Tuning a nanobody against a bacterial peroxiredoxin

The target is a peroxiredoxin from Pseudomonadota, or possibly one domain of it. The site lies mostly on two helical stretches, where hydrophobic side chains sit among a few charged ones.

Target sequence: MQKTKNILVVATEDPLEAMRVAAGLTIFGHEVTFLFSLSVEVSEAFQKAAELLELAEVDKIYSLEPFEDCEVADARRVENLWIESDLALAI

Starting nanobody sequence: EVQVVESGGGLVQPGGSLRLSCAASGFTSGIRIVAIAWYRQAPGNQHERVAIINPLGIIKYRDSVKGRFTISRDNAKNTGYLQMNSLKSEDTAVYYCATFTNEDEDDFPVFLYWGQGTQVTVSS

Backbone model:
């Protein structure tokens, strides 16, 4: 049985791909936290990726700045997310 | 292009059974189904996940269906199934099969495909 990890996925250069990776890791049974480091155009592609996150039940979603309905994470929160993770991915 | 077709819905009396099927097709070389899930939506409600079978074979059920519903899959046929026993009126909904796919076993990104759904109605 694969060991569950706490994984932080940070969207930087390819946020749609980051969303798809977060969903996949969650489906594999990991505990995933997702962080938007930038605002993303709310396109049809974004809406599909957001649906994917919802259906995969990725439920810990933050943003560095106000974006959609995301909870904003200040610097201290981001530091704690990093410290508590077993693995951090910037995508 | 991946396509998903649900079937097996219908009208059934309380206590009855139905078996839903989920046929996925249109795969190009390298695309794999990593997980199959069943969702349902009653009018006016949001989708809710009924069951999922993940790539490790781990199965999770919504509490309200545990012991009554069984999810399974046939990897050779790219097909998923939902056996629904002891049906109740609250199970009435459109049932959707969702497939989570990727193109590469080293690749964690997944894509979601689902179809138009199949109606299940539990009524006297």
């Amino acid at each position: 049985m694969q060991k569950t990890k706490n994984i932080l996925v940070v969207a930087t250069e390819d946020p749609l791909e980051a969303m798809r990776v977060a969903a996949g890791l969650t489906i594999f049974g990991h505990e995933v936290t997702f962080l938007f480091s930038l605002s993303v155009e709310v396109s049809e592609a974004f809406q599909k990726a957001a649906e994917l996150l919802e259906l995969a039940e990725v439920d810990k979603i933050y943003s560095l700045e106000p974006f959609e309905d995301c909870e904003v994470a200040d610097a201290r929160r981001v530091e704690n997310l990093w410290i508590e993770s077993d693995l951090a991915l910037a995508i | 292009e991946v396509q998903v077709v649900e079937s097996g819905g219908g009208l059934v009396q309380p206590g009855g059974s139905l078996r839903l099927s989920c046929a996925a097709s249109g795969f190009t070389s390298g695309i794999r189904i990593v997980a199959i899930a069943w969702y349902r939506q009653a009018p006016g409600n949001q989708h809710e996940r009924v069951a999922i079978i993940n790539p490790l074979g781990i199965i999770k059920y919504r509490d309200s269906v545990k012991g009554r519903f069984t999810i399974s899959r046939d990897n050779a046929k790219n097909t998923g199934y939902l056996q629904m026993n002891s049906l109740k009126s609250e199970d009435t909904a459109v049932y959707y099969c969702a497939t989570f796919t990727n193109e590469d076993e080293d690749d964690f990104p997944v894509f979601l495909y689902w179809g138009q759904g199949t109606q299940v109605t539990v009524s006297s």

Every structure and binding outcome here is a computational prediction, with nothing measured. Residues are numbered sequentially along each chain, without an antibody numbering scheme.

At the start, the binder's CDR3 loop spans both helical stretches, its CDR2 loop meets target Ile27 and Phe28, and its framework reaches target Glu51, Leu55 and Glu57. All changes are in the binder, and each design is built on, and compared with, the best design so far.

What happens with Leu56→Tyr and Ile58→Glu in CDR2, plus Asp106→Gly and Asp107→Ser in CDR3? Of the old residues, only Leu56 reaches the target, grazing Gln2 and Phe28. Predicted affinity rises, and all four changes carry forward. Tyr56 rests against both target residues, while binder Phe108 gains contact with Phe28 and Ser107 brushes it. Fuller burial of that target ring may explain the gain, though no change is tested alone.

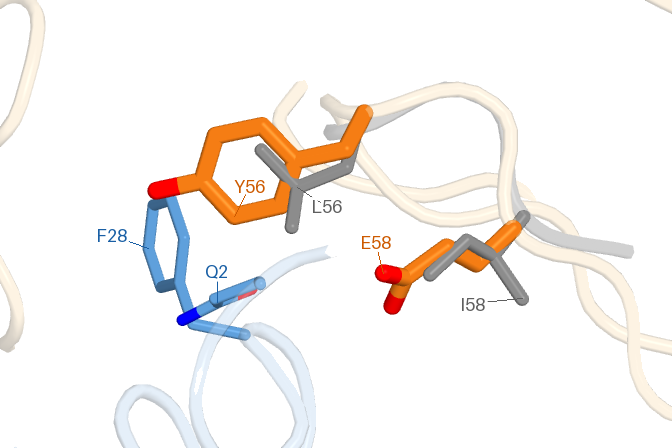
Leu56→Tyr and Ile58→Glu near target Gln2 and Phe28, with old side chains gray, new ones orange and target residues blue. Dashes in these pictures mark polar contacts in a single prediction; the text goes by what most predictions agree on, which may be fewer bonds.

How does the binder fare with Glu58→Thr, Ser107→Val, Val110→Glu and Phe111→Trp? Glu58 has no steady contact, and Ser107 brushes target Phe28. In CDR3, Val110 sits against target Ala23, Gly24 and Leu52 and shares a backbone hydrogen bond with target Arg20, which Phe111 also touches. This design ranks far lower. Val107 leans on Phe28, but Glu110 loses the bond and the hydrophobic patch, and Trp111 leaves Arg20. A charge probably suits that nonpolar spot poorly.

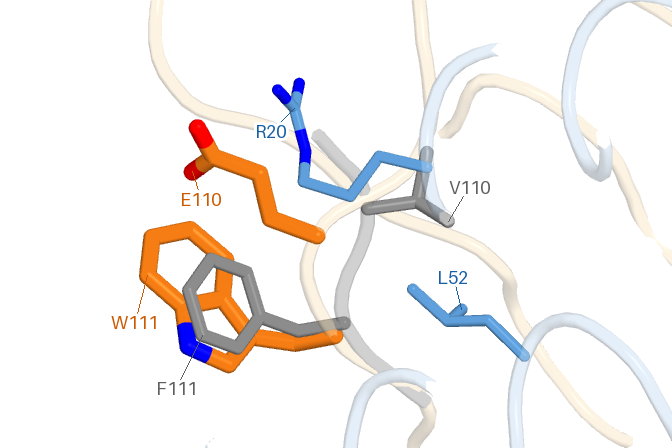
Val110→Glu and Phe111→Trp by target Arg20 and Leu52, with the old binder laid onto the new pose.

What about Ala35→Ser, Ile52→Tyr, Asn54→Leu and Val110→Ser? Ala35 in CDR1 and Ile52 in CDR2 skim target Ile27, Asn54 hydrogen-bonds to its backbone, and Val110 covers the patch around target Gly24. Predicted binding is greatly reduced. No reliable binding arrangement emerges, so blaming the loss of Asn54 or Val110 is only an inference.

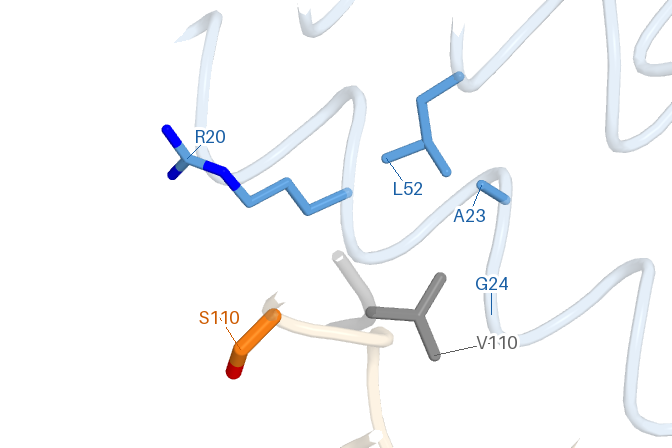
Val110→Ser laid onto the earlier pose, among target Arg20, Ala23, Gly24 and Leu52.

What follows from Asn54→Val, Tyr56→Leu and Phe108→Met? Asn54 bonds to target Ile27, Tyr56 touches target Gln2 and Phe28, and Phe108 touches target Leu25 and Phe28. Predicted affinity falls steeply. Val54 cannot make the side-chain hydrogen bond, Leu56 loses contact, and Met108 lies on target Val21 and Leu25. The missing bond and a less enclosed Phe28 are both plausible causes.

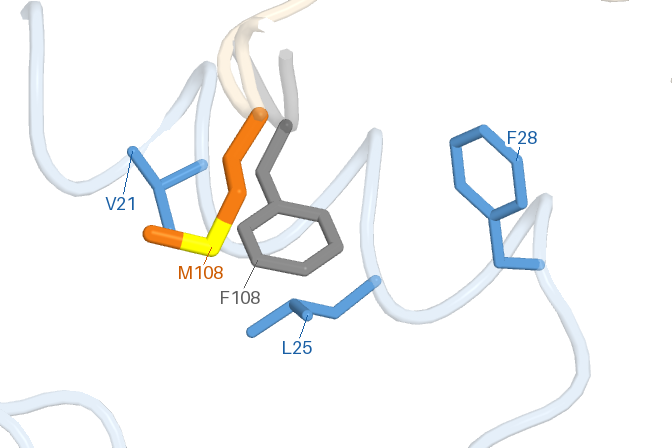
Phe108→Met beside target Val21, Leu25 and Phe28.

Where do Pro55→Val, Asp104→Asn, Pro109→Ser and Phe111→Asp lead? Pro55 touches target Phe28, Asp104 has no steady partner, Pro109 lies on target Glu17, Arg20 and Val21, and Phe111 lies on Arg20. Predicted binding is essentially unchanged, and the changes are not kept. Val55 still meets Phe28, Ser109 hydrogen-bonds to Glu17, and Asp111 only grazes Arg20. The new bond may offset the lost packing.

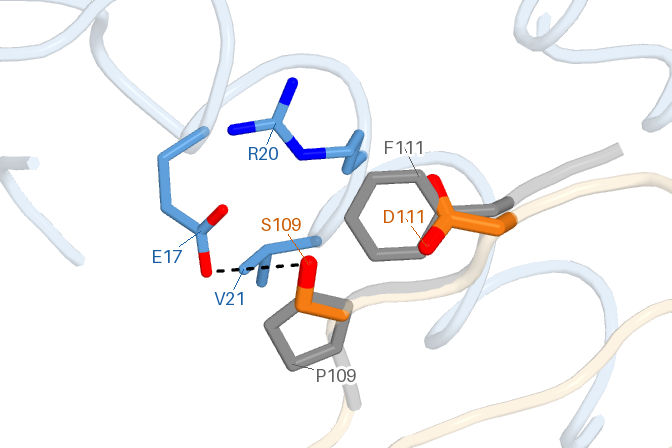
Pro109→Ser and Phe111→Asp with target Glu17, Arg20 and Val21.

What do Val34→Ile, Pro109→Asp, Val110→Tyr and Phe111→His do? Val34 in CDR1 touches target Phe28, and the other three line the helix around target Arg20. The design is predicted to bind far worse. Ile34 keeps its contact, but Asp109 sits near the likewise negative target Glu17, Tyr110 loses the backbone bond, and His111 disengages. Repulsion and excess bulk probably unseat the loop.

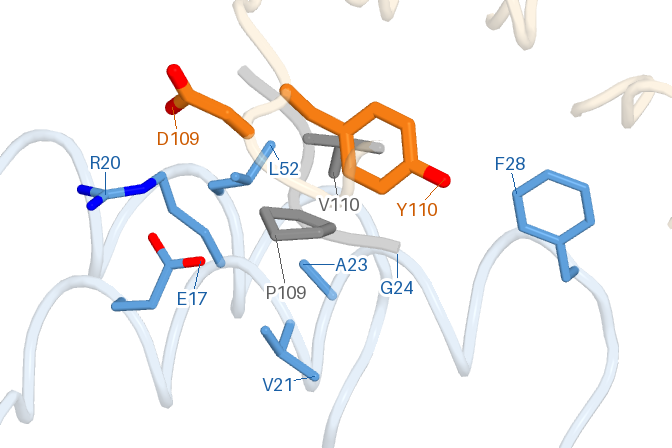
Val110→Tyr and Pro109→Asp amid target residues including Glu17, Arg20 and Gly24.

And Glu105→Pro, Phe108→Tyr and Pro109→Ser, all in CDR3? Glu105 makes no lasting contact, Phe108 covers target Leu25 and Phe28, and Pro109 meets target Glu17, Arg20 and Val21. This design ranks higher and becomes the best design so far. Tyr108 keeps both partners, Ser109 hydrogen-bonds to Glu17, and framework Trp114 gains contact with target Glu51. Pro105 stays off the target but might stiffen the loop, so the credit cannot be assigned to one change.

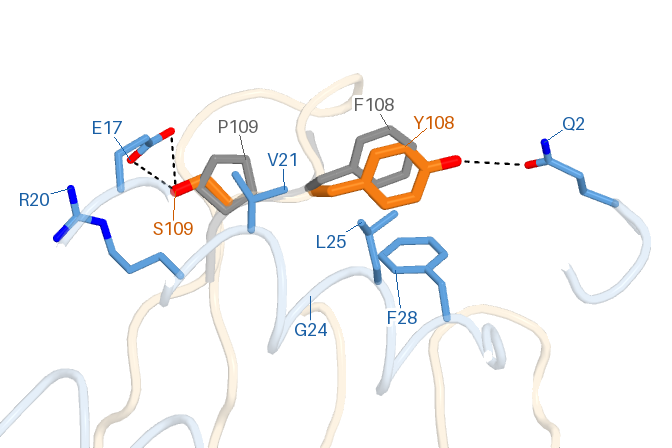
Phe108→Tyr and Pro109→Ser facing target residues including Glu17, Leu25 and Phe28.

What is the effect of Ile52→Thr, Pro55→Gly, Tyr108→Phe and Ser109→Gly? Ile52 has no steady contact, Pro55 and Tyr108 flank target Phe28, and Ser109 bonds to target Glu17. The set is predicted to be very damaging. Neither Gly55 nor Phe108 holds Phe28, and Gly109 merely skims the helix. The glycines remove side-chain contacts and probably loosen both loops.

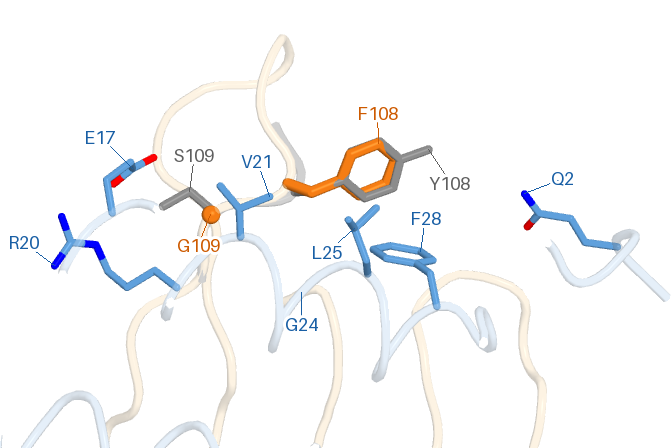
Tyr108→Phe and Ser109→Gly near target residues including Glu17, Leu25 and Phe28.

How do Pro55→Val, Glu103→Pro and Phe111→Asp work together? Pro55 meets target Phe28 and Phe111 meets target Arg20, while Glu103 in CDR3 has no regular partner. Predicted affinity falls. Val55 retains Phe28, but Asp111 hardly reaches Arg20, and binder Leu112 and Trp114 release target Glu51. Val55 and Asp111 appear in an earlier, neutral set, so Pro103 may be responsible, but the contacts do not settle this.

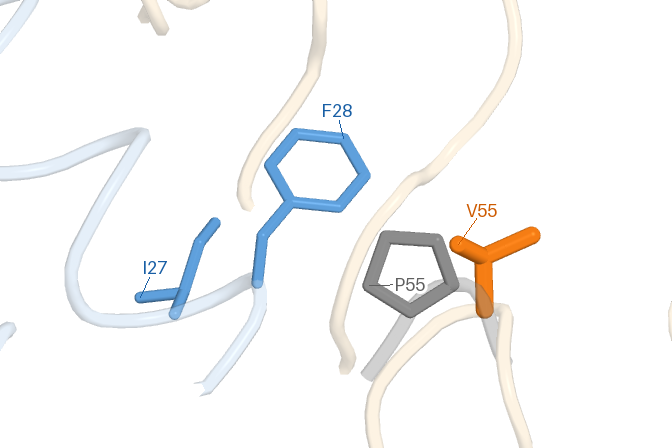
Pro55→Val next to target Ile27 and Phe28.

What comes of Tyr56→Asn, Tyr108→Trp, Ser109→Thr and Val110→Phe? Both tyrosines touch target Phe28, Ser109 bonds to target Glu17, and Val110 sits over target Gly24. The design ranks much lower, and its placement on the target is uncertain. Larger rings in CDR3 may crowd the helix, though there are no dependable contacts to confirm it.

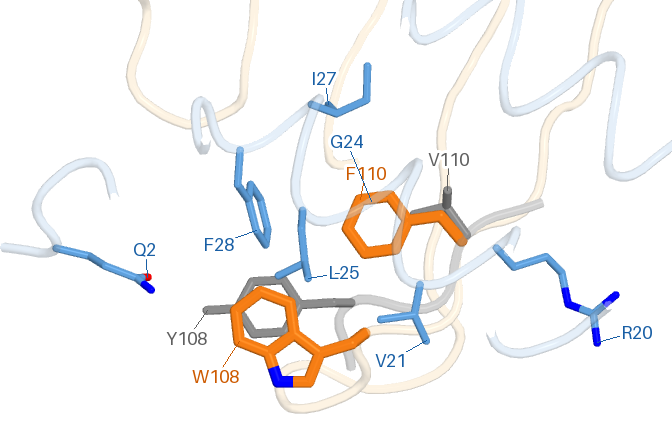
Tyr108→Trp and Val110→Phe with target residues including Gly24, Leu25 and Phe28.

What if the changes are Tyr56→Glu, Tyr108→Lys, Val110→Leu and Phe111→Val? The tyrosines border target Phe28, while Val110 and Phe111 hold target Arg20. Predicted binding is sharply reduced. Glu56 and Val111 lose contact, Lys108 only grazes target Gly24, and Leu110 shifts toward target Ile27 without its backbone bond. Losing the rings is probably costly, and even leucine may be too large at position 110.

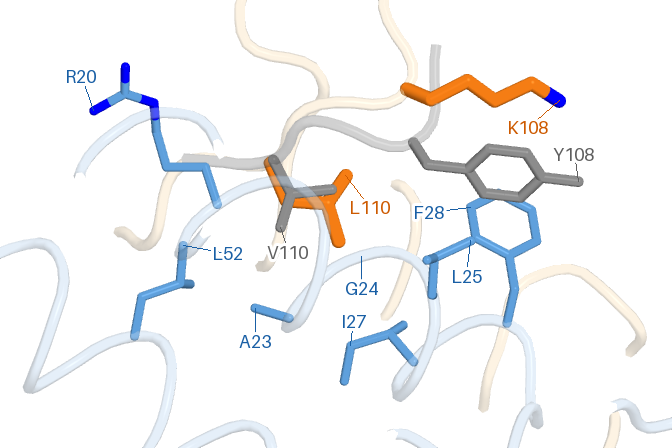
Val110→Leu and Tyr108→Lys among target residues including Arg20, Gly24, Ile27 and Phe28.

How does a design with Arg32→Tyr, Phe100→Tyr and Tyr108→Phe compare? Arg32 in CDR1 has no steady contact, Phe100 in CDR3 nestles among target Ile27, Leu52, Leu55 and Ala56, and Tyr108 covers target Leu25 and Phe28. The changes are predicted to be tolerated, with no gain, and are not kept. Phe108 preserves both contacts. Tyr100 trades packing on Leu55 for hydrogen bonds to the backbone of Leu55 and Ala56, apparently an even exchange.

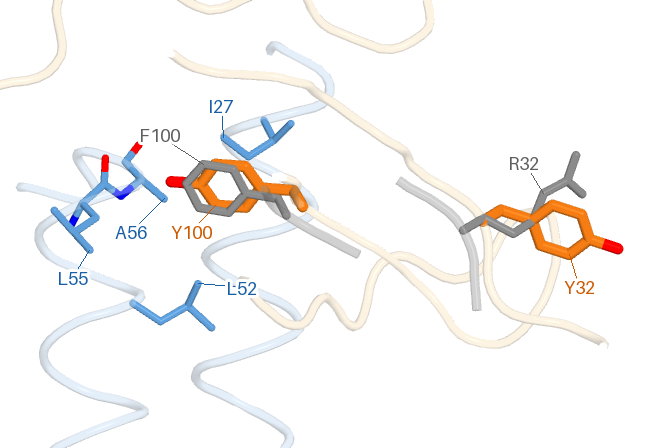
Phe100→Tyr and Arg32→Tyr, shown with target Ile27, Leu52, Leu55 and Ala56.

What results from Val34→Leu, Ser109→Tyr and Leu112→His? Val34 touches target Phe28, Ser109 bonds to target Glu17, and Leu112 in CDR3 lies against target Glu51, Leu52 and Leu55. Predicted affinity falls a long way. Tyr109 hydrogen-bonds to target Arg20, but binder Val110 loses its own bond there, and His112 gives up Glu51. The bulky tyrosine may displace the loop, and histidine may be too polar for the target's leucines.

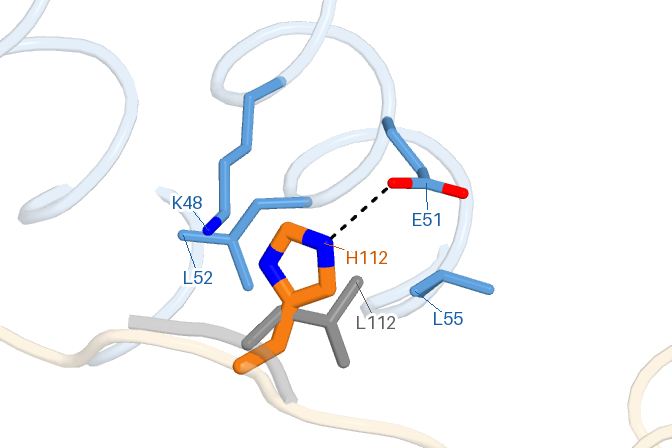
Leu112→His against target Lys48, Glu51, Leu52 and Leu55.

What about Tyr56→Phe, Phe100→Tyr, Tyr108→Phe and Phe111→Asp? The tyrosines meet target Phe28, Phe100 sits between the target's helical stretches, and Phe111 touches target Arg20. The design ranks about level, so the best design so far stands. Both new phenylalanines retain Phe28, Tyr100 again bonds to the target backbone, and Asp111 just brushes Arg20. This suggests that the rings at 56 and 108 matter more than their hydroxyls.

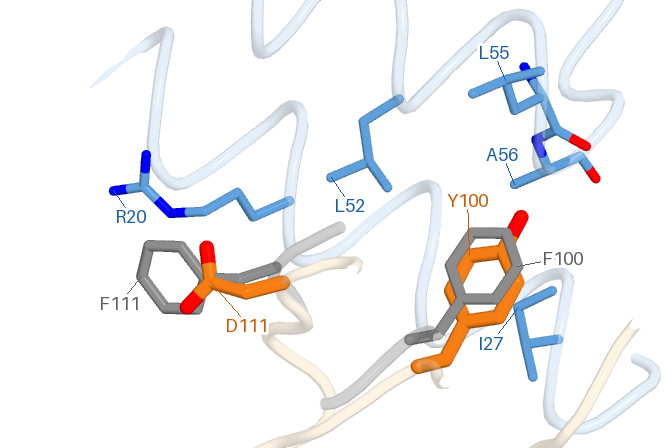
Phe100→Tyr and Phe111→Asp with target Arg20, Ile27, Leu52, Leu55 and Ala56.

How do Asn54→Gly, Tyr56→Arg, Tyr108→Arg and Ser109→Tyr fare? Asn54 and Ser109 bond to target Ile27 and Glu17 respectively, and the tyrosines touch target Phe28. This design is predicted to bind much worse. Gly54 and Arg56 lose contact, although Arg108 still reaches Phe28 and Tyr109 rests on target Arg20 and Val21. Giving up both hydrogen bonds and the aromatic cover of Phe28 probably contributes.

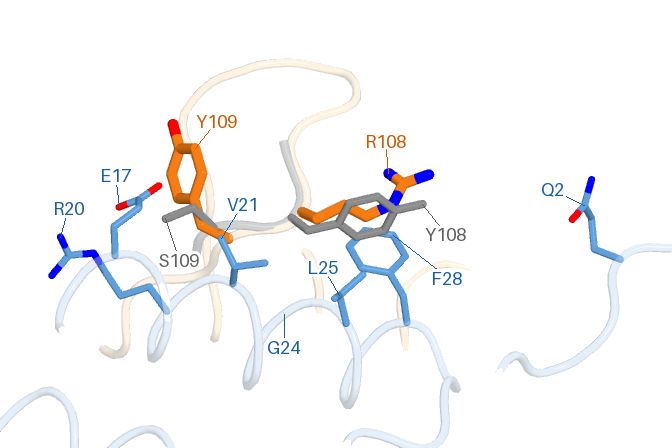
Tyr108→Arg and Ser109→Tyr near target residues including Glu17, Arg20, Val21 and Phe28.

What happens with Ala35→Ile, Glu58→Arg, Ser109→Thr and Val110→Ala? Ala35 skims target Ile27, Glu58 now touches target Met1, Ser109 bonds to target Glu17, and Val110 covers target Ala23, Gly24 and Leu52. Predicted binding is heavily reduced, and the binder finds no trustworthy position. Alanine may underfill valine's place, but the other changes could equally be at fault.

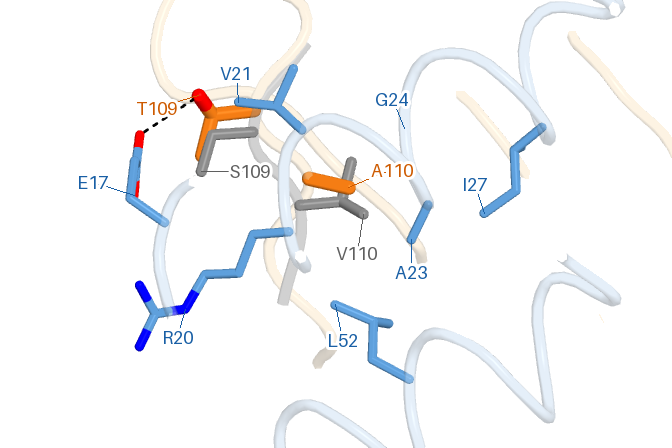
Val110→Ala and Ser109→Thr by target residues including Glu17, Ala23, Gly24 and Leu52.

Which design is best overall? It is the one combining Leu56→Tyr, Ile58→Glu, Glu105→Pro, Asp106→Gly, Asp107→Ser, Phe108→Tyr and Pro109→Ser. It ranks far higher than the start, and its interface is predicted with confidence.

Its sequence: EVQVVESGGGLVQPGGSLRLSCAASGFTSGIRIVAIAWYRQAPGNQHERVAIINPYGEIKYRDSVKGRFTISRDNAKNTGYLQMNSLKSEDTAVYYCATFTNEDPGSYSVFLYWGQGTQVTVSS

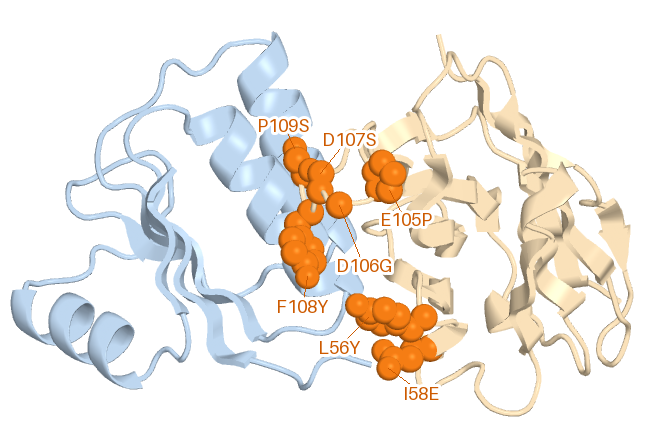
The whole final complex, with the target pale blue, the binder pale orange and side chains that differ from the start as orange spheres.

What does this target want from a binder? Because the changes come in groups, each preference is an inference. The predictions favor a compact valine at binder position 110, fitted against target Ala23, Gly24 and Leu52 with its backbone bonded to Arg20. They favor surrounding target Phe28 with tyrosine or phenylalanine at binder positions 56 and 108, supported by Val34 and Pro55. Small hydrogen-bonding side chains suit two other spots: Asn54 for the backbone of target Ile27, and Ser109 for target Glu17.

Around target Leu52 and Leu55, the predictions favor an aromatic ring at binder position 100 and leucine at 112. Framework Tyr39 and Trp114 also hold Leu55, and Arg49 forms a salt bridge with target Glu57, though none of these three is varied. Binder Phe111 appears more replaceable. The predictions argue against replacing Val110 or Asn54, putting charges at 56 or 108, placing an acid or a bulky ring at 109, and trimming contacting residues to glycine.